Side-chain edits in a nanobody designed against ferrous ion uptake protein A

The site addressed on ferrous ion uptake protein A, from the Terrabacteria group, posed a problem of mixed chemistry. It consisted largely of β-strands on which nonpolar side chains lay among charged and amide groups, so a binder had to cover the former without stripping water from the latter and leaving them unpaired. Every structure and binding outcome described here was computed, and none was measured.

Target sequence: MTLDQTKPGQTFLIRSIDDPAARLAAIRFGIAEGSRASCQTVLPGGPVVVRKGKQEMALGRSLAHRITVELVEG

Starting nanobody sequence: QVQLVESGGGLVQPGGSLRLSCAASGFESNYTVFIWVRQAPGKGPEWIAYITHHSGSPRDDSTKGRFTISRDNAKNTLYLQMTSLKPEDTALYYCARSQKNPKSEKYRGPGTQVTVSS

Backbone model:
Amino acid sequence: MTLDQTKPGQTFLIRSIDDPAARLAAIRFGIAEGSRASCQTVLPGGPVVVRKGKQEMALGRSLAHRITVELVEG
Amino acid sequence: QVQLVESGGGLVQPGGSLRLSCAASGFESNYTVFIWVRQAPGKGPEWIAYITHHSGSPRDDSTKGRFTISRDNAKNTLYLQMTSLKPEDTALYYCARSQKNPKSEKYRGPGTQVTVSS
């Protein structure tokens, strides 16, 4: 599934970011393959707010759609 | 205790400007995404901007380039600069922190009223 399909409260592992431009953009958020994060909230028509450690980040839907995740049990 | 207190609202003529403030206390705001939300009479809440520690963006489809956002980390205060105000911008404006439980109102302020009228 893609990161933009996650719901508030779900925890996930970053599986792949195959697009080179998306991979570069995700690095700015500290997100790479193997990262663990959670969905904090989803703004309708806007970004997905993701939490990694203490840090919250706002990822646009285009970027979030290009990030493959695997839900993990919390 | 998390507290958010908005100010800067009021009555303004169409085409006018206002700067709203949101004073945050009781938590580490440097790690939190904040959201400006407005609720017009008879409508549900509408997010209009988000702000992170280093960046943020107004909601372009609603604000159409008329709003900008900023924060002052030393004062732990968030700002929403509104220009070219229109009657349809009339609403209660409040700020909220991002949270897992979207129905919890613990992490929003009471709001500040903005009224745009001749």
């Amino acid at each position: 599934m893609t990161l933009d399909q996650t719901k508030p409260g779900q925890t996930f592992l970053i599986r792949s970011i195959d697009d080179p431009a998306a991979r570069l953009a995700a690095i700015r958020f500290g997100i790479a393959e193997g990262s663990r994060a959670s969905c904090q909230t989803v703004l309708p028509g806007g970004p997905v707010v993701v939490r990694k450690g203490k840090q919250e980040m706002a990822l646009g839907r285009s970027l979030a759609h290009r990030i493959t995740v695997e839900l993990v049990e919390g | 205790q998390v507290q958010l207190v908005e100010s800067g609202g009021g009555l303004v003529q169409p085409g006018g400007s206002l700067r709203l403030s949101c004073a945050a206390s009781g938590f580490e705001s440097n790690y939190t995404v904040f959201i400006w939300v407005r609720q017009a009479p008879g409508k549900g809440p509408e997010w209009i901007a988000y702000i992170t520690h280093h960046s943020g963006s107004p909601r372009d489809d609603s604000t159409k380039g008329r709003f900008t956002i900023s924060r002052d980390n030393a004062k732990n205060t968030l700002y929403l600069q509104m220009t070219s105000l229109k009657p349809e911008d009339t609403a209660l404006y409040y700020c909220a922190r991002s949270q897992k439980n979207p129905k919890s109102e613990k992490y929003r302020g009471p709001g500040t009223q903005v009224t745009v009228s001749s």

Residues were numbered sequentially along each chain, not by an antibody convention. A script made each mutant from the incumbent, the best design up to that point, and the two were then compared.

The first mutant carried T52E in CDR2, the nanobody's second variable loop, where the threonine only grazed target A58. The edit was predicted to be strongly deleterious and was discarded. No reliable binding pose emerged. The long glutamate side chain may have been hard to accommodate so close to the target strand.

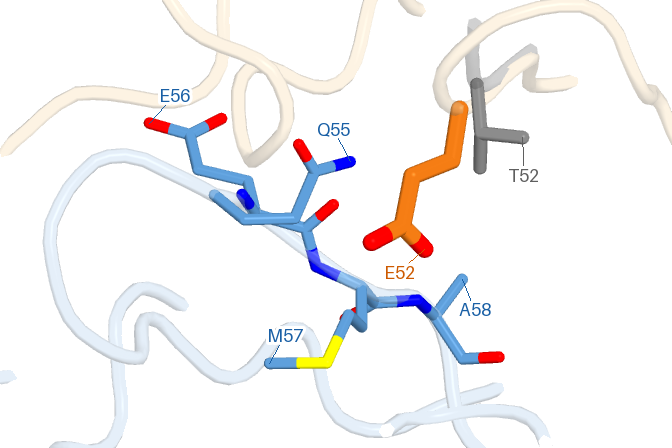
T52E is overlaid on the earlier design's pose near target Q55, E56, M57 and A58, with the old side chain in gray, the new one in orange and target residues in blue. In every panel, a dashed line is a polar contact in that particular model; only those that persist from model to model count as bonds in the text.

R97H replaced a CDR3 arginine that lay near the like charge of target R51. This mutant came out behind in the prediction and could not be placed on the target with confidence. Any relief of repulsion was apparently outweighed, perhaps because the arginine's length or charge was useful elsewhere on this mixed surface.

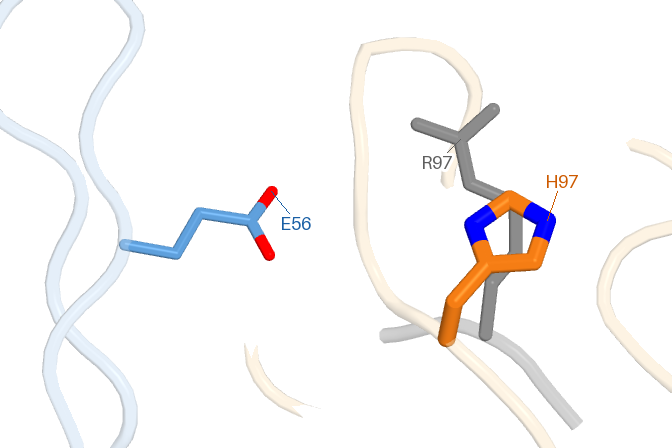
R97H is shown with target E56.

Y31D+V33L altered CDR1. Binder Y31 rested against target K54 and shared a main-chain hydrogen bond with target E56, while binder V33 contacted target V49, E56 and M57 and bonded to E56 through its backbone. The pair was predicted to weaken binding. D31 kept the main-chain bond but lay against target Q55, and L33 touched target V49 and A58, having lost E56 and M57. Either the missing aromatic ring or a poorer fit of the larger leucine could have been responsible.

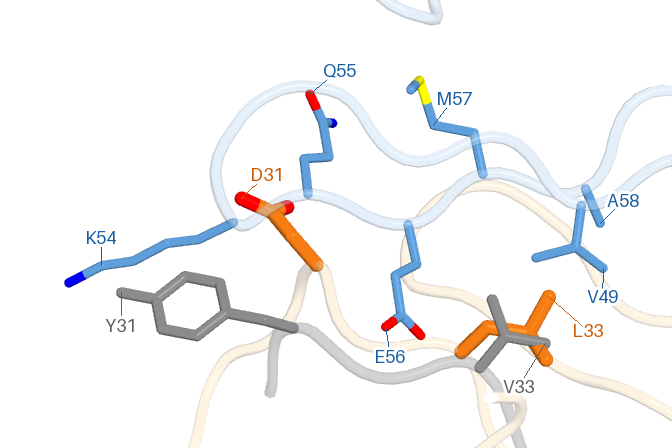
Y31D+V33L is shown with target V49, K54, Q55, E56, M57 and A58.

S98K changed a CDR3 serine in light contact with target Q40, T41, V49 and E56. It was computed to be unfavorable, and the position of the nanobody became uncertain. With those residues already close to a small serine, there was probably too little room for lysine.

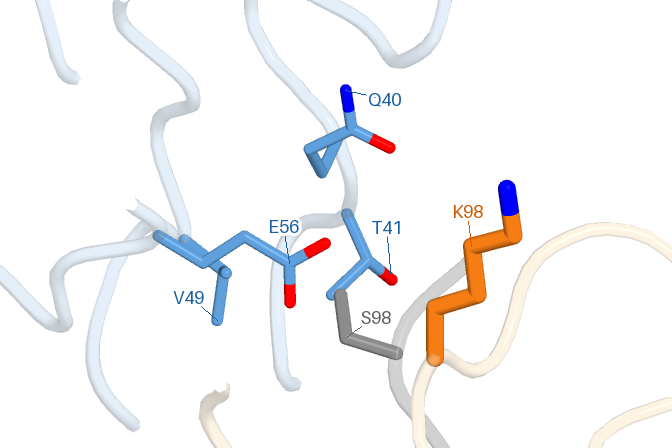
S98K is shown among target Q40, T41, V49 and E56.

Farther along CDR3, K100N replaced a lysine that brushed target Q40. The edit was predicted to be neutral and was not kept. N100 lay against target G9 and Q40, made main-chain hydrogen bonds with both, and formed a further hydrogen bond to Q40. The contacts did not explain why these additions brought no net gain.

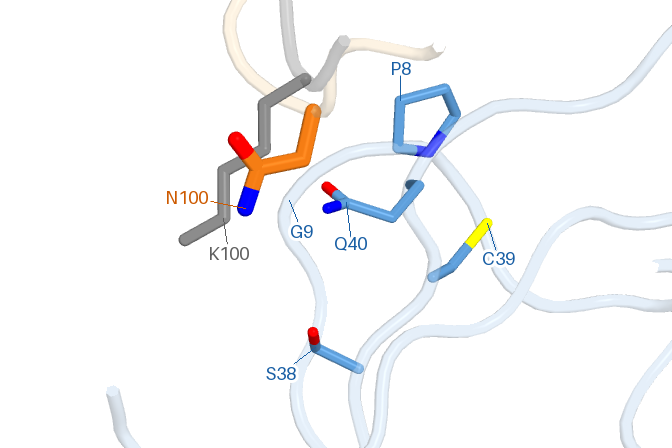
K100N is shown with target P8, G9, S38, C39 and Q40.

Q99N shortened the neighboring glutamine, which made only marginal contact with target Q40 and T41. The mutant came out level with the incumbent in the prediction. Asparagine touched the same residues just as lightly, suggesting that the length of this amide side chain mattered little.

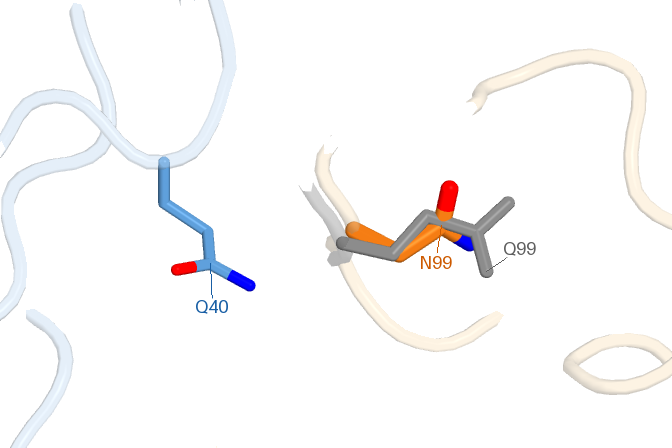
Q99N is shown beside target Q40.

Y50F removed the hydroxyl from a CDR2 tyrosine seated on target L43, P47 and A58. Predicted binding was essentially unchanged, and the starting design remained the incumbent. Phenylalanine covered the same nonpolar residues, so the ring appeared to provide the contact without help from the hydroxyl.

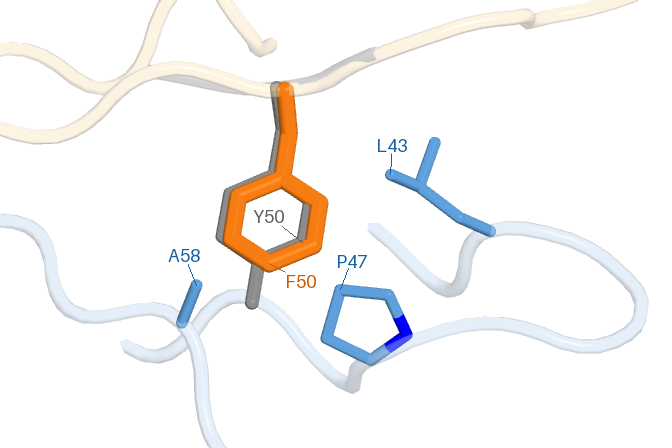
Y50F is shown with target L43, P47 and A58.

K100R exchanged the CDR3 lysine at the edge of target Q40 for another basic residue. It was predicted to be beneficial, and this mutant became the incumbent. R100 settled against target G9 and Q40. Because the charge was conserved, the gain plausibly came from the broad, flat guanidinium group, which can lie along peptide and amide surfaces. Asparagine had reached the same residues without benefit, so arginine's size, or its combination of shape and charge, may have made the difference.

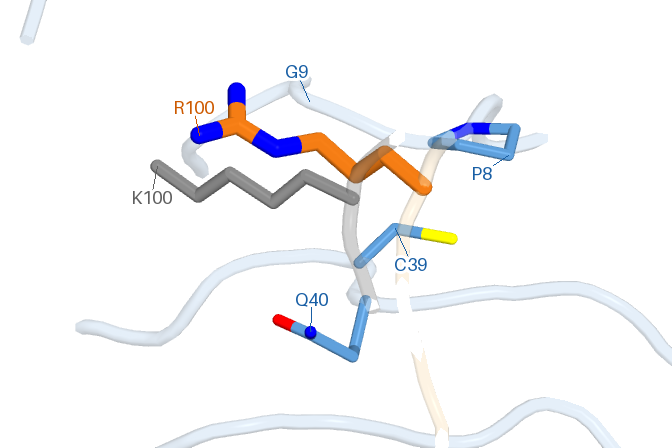
K100R is shown with target P8, G9, C39 and Q40.

On the K100R background, R59F replaced a CDR2 arginine that hydrogen-bonded to the backbone of target P44. The edit was predicted to diminish binding sharply, leaving no dependable model of the complex. Phenylalanine cannot donate a hydrogen bond to a backbone carbonyl, and a tether to this target loop was probably lost.

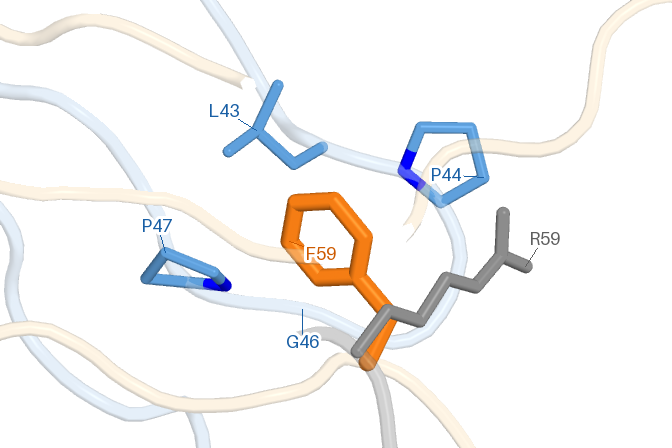
R59F is shown near target L43, P44, G46 and P47.

V33Y+H53Q changed both the CDR1 valine lying on target V49, E56 and M57 and a CDR2 histidine that hydrogen-bonded to target Q55. The mutant came out far behind in the prediction. Y33 kept its backbone bond to target E56 and still touched V49 and E56, but traded M57 for T41, while Q53 scarcely reached target Q55. Binder Y31 also lost its contact with target Q55 and its main-chain bond with E56, and binder S98 lost a backbone bond to target Q40. The bulky tyrosine may have pried CDR1 from the strand, although the effects of the two edits could not be separated.

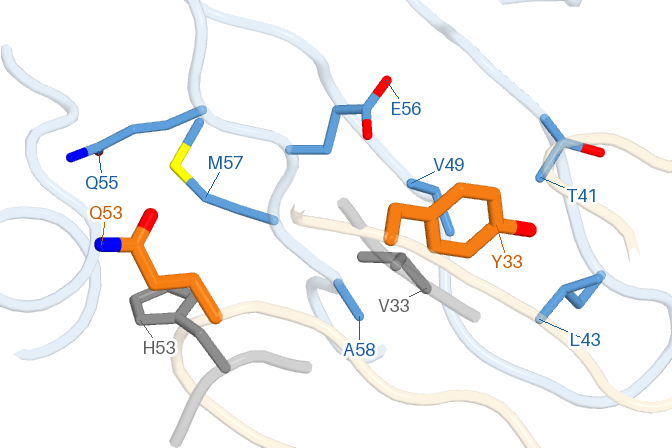
V33Y+H53Q is shown with target T41, L43, V49, Q55, E56, M57 and A58.

V33M+Y50M put methionine in place of that same valine and of the tyrosine covering target L43, P47 and A58. The combination was computed to be highly unfavorable and gave no trustworthy pose. Nonpolar character alone thus seemed insufficient. A flexible chain may have been a poor substitute for the compact valine, the flat ring or both.

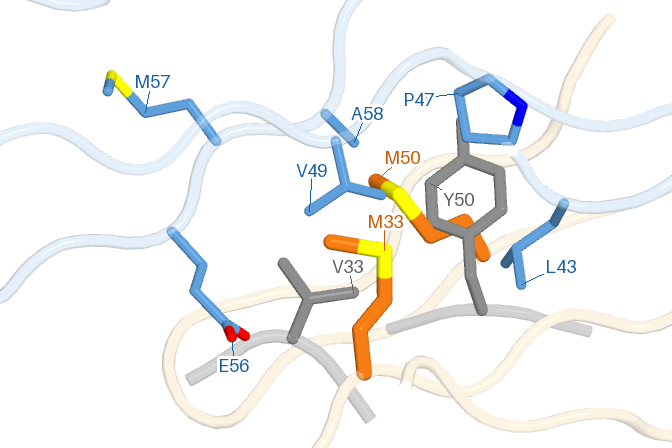
V33M+Y50M is shown with target L43, P47, V49, E56, M57 and A58.

V33E changed only the valine that contacted target V49, E56 and M57. It was predicted to weaken binding greatly, and the bound arrangement could not be established. In the incumbent's pose, glutamate would have brought a larger, charged group against nonpolar side chains and near the acidic target E56, which was probably costly.

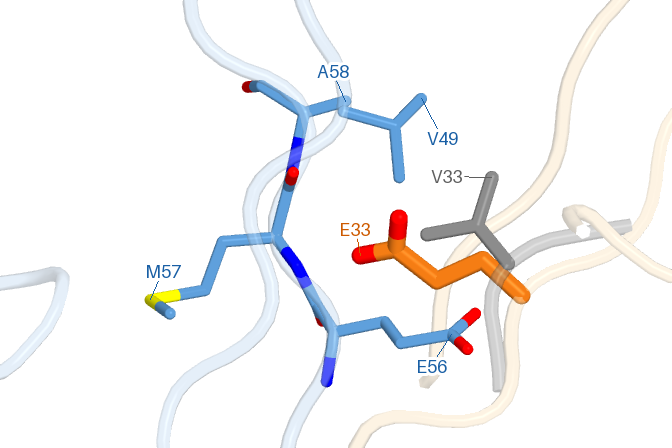
V33E is superimposed on the earlier design's pose with target V49, E56, M57 and A58.

T32Y+H54R replaced a CDR1 threonine that skimmed target E56 and a CDR2 histidine with no consistent target contact. The pair was predicted to strengthen binding and joined K100R in the incumbent. Y32 pressed against target E56, while binder R54 sat near the similarly charged target R28. The backbones of binder N30 and Y31 gained hydrogen bonds to target Q55, and binder S98 gained contact with target V49, although a salt bridge that binder R97 had made with target E56 was lost. Closer seating of CDR1 along the strand was a plausible cause, but this mutant alone could not assign the gain to either edit.

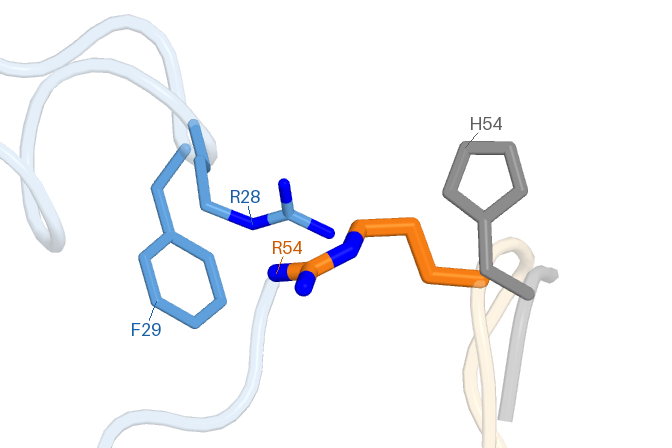
H54R is shown with target R28 and F29.

V33K placed a basic residue where the binder's valine met target V49, E56 and M57. The edit was predicted to be severely deleterious, and no well-defined complex was obtained. Lysine might have paired with target E56, yet it fared as poorly as glutamate had. This suggested that the position had little tolerance for a long, charged side chain of either sign.

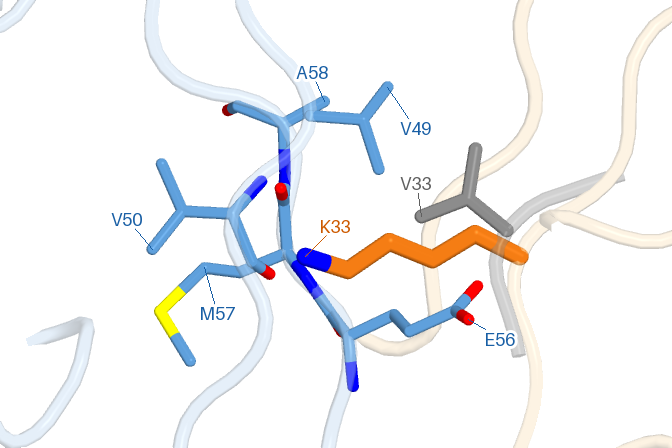
V33K is laid onto the earlier design's pose with target V49, V50, E56, M57 and A58.

R54S removed the recently introduced CDR2 arginine from the vicinity of target R28. It was computed to be neutral, so the arginine stayed. Serine made no persistent contact with the target. The arginine therefore appeared dispensable, which pointed to T32Y as the likelier source of the earlier gain, though a benefit from losing the histidine was not excluded.

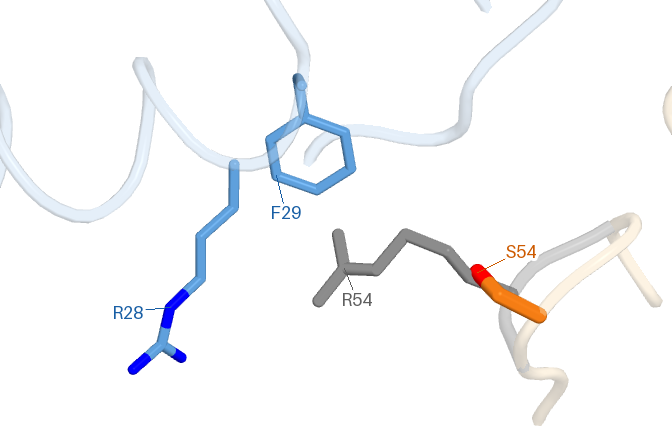
R54S is shown near target R28 and F29.

H53S shortened the CDR2 histidine that both lay against target Q55 and hydrogen-bonded to it. The mutant came out neither ahead nor behind in the prediction and was not adopted. Serine retained only a glancing contact with Q55, so the histidine's interactions seemed to contribute little. By inference, V33Y was the more probable cause of the large loss with V33Y+H53Q.

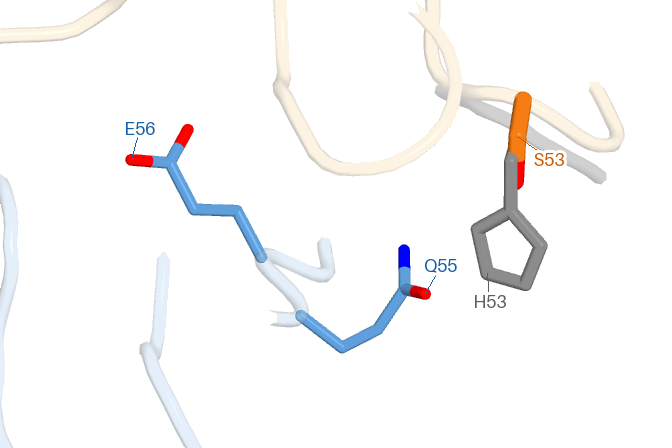
H53S is shown with target Q55 and E56.

T52D introduced an acid in place of the CDR2 threonine that grazed target A58. It was predicted to boost binding and was carried forward. D52 fitted against target M57 and A58 and hydrogen-bonded to the backbone of A58. The short aspartate probably held its carboxylate at a suitable distance from the backbone NH, whereas glutamate, with the same charge and an extra methylene, may have overreached. The two acids were, however, tested on different incumbents.

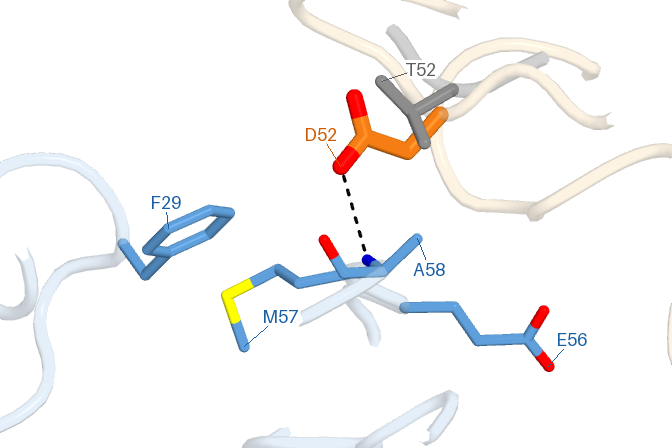
T52D is shown with target F29, E56, M57 and A58.

The best design overall was T32Y+T52D+H54R+K100R. It came out far ahead of the starting nanobody in the prediction, and its interface was modelled with moderate confidence.

Final nanobody sequence: QVQLVESGGGLVQPGGSLRLSCAASGFESNYYVFIWVRQAPGKGPEWIAYIDHRSGSPRDDSTKGRFTISRDNAKNTLYLQMTSLKPEDTALYYCARSQRNPKSEKYRGPGTQVTVSS

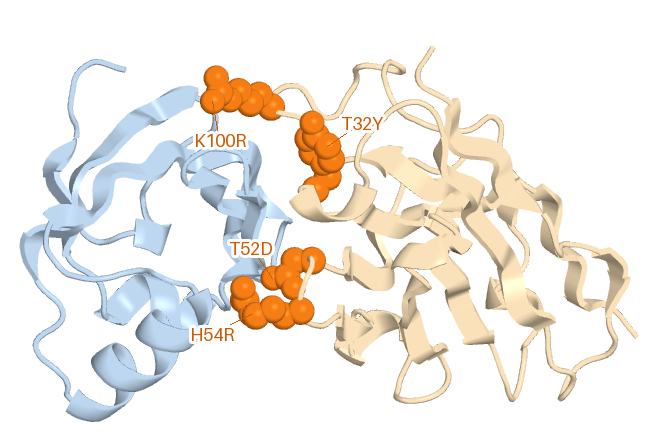
The whole final complex is shown with the target in pale blue, the binder in pale orange and the side chains that differ from the start as orange spheres.

Taken together, the predictions favored a binder that followed the target segment from K54 to A58 closely. In CDR1, the backbones of N30, Y31 and V33 hydrogen-bonded to target Q55 or E56, and an aromatic residue at position 32 lay on E56. Compact, nonpolar valine was preferred at binder position 33. Every mutant that changed it fell behind, although only glutamate and lysine were tested alone. At binder position 52, the preference was for a short acid able to bond to the backbone of target A58.

The nonpolar patch around target L43 and P47 was covered by binder I35, framework W47 and Y50. The first two were never edited, and at position 50 tyrosine and phenylalanine served about equally. Arginine was favored over phenylalanine at binder position 59, where it bonded to the backbone of target P44. In CDR3, the predictions preferred arginine to histidine at 97 and small serine to lysine at 98. The backbones of binder S98 and Q99 bonded to target Q40 and T41, respectively, and the favored arginine at 100 lay across target P8, G9 and Q40.

Binder positions 53, 54 and 99 tolerated the smaller residues tried singly there. The changes to avoid, on this computed evidence, were larger or charged side chains at 33, glutamate at 52, lysine at 98, and the tested replacements of the arginines at 59 and 97.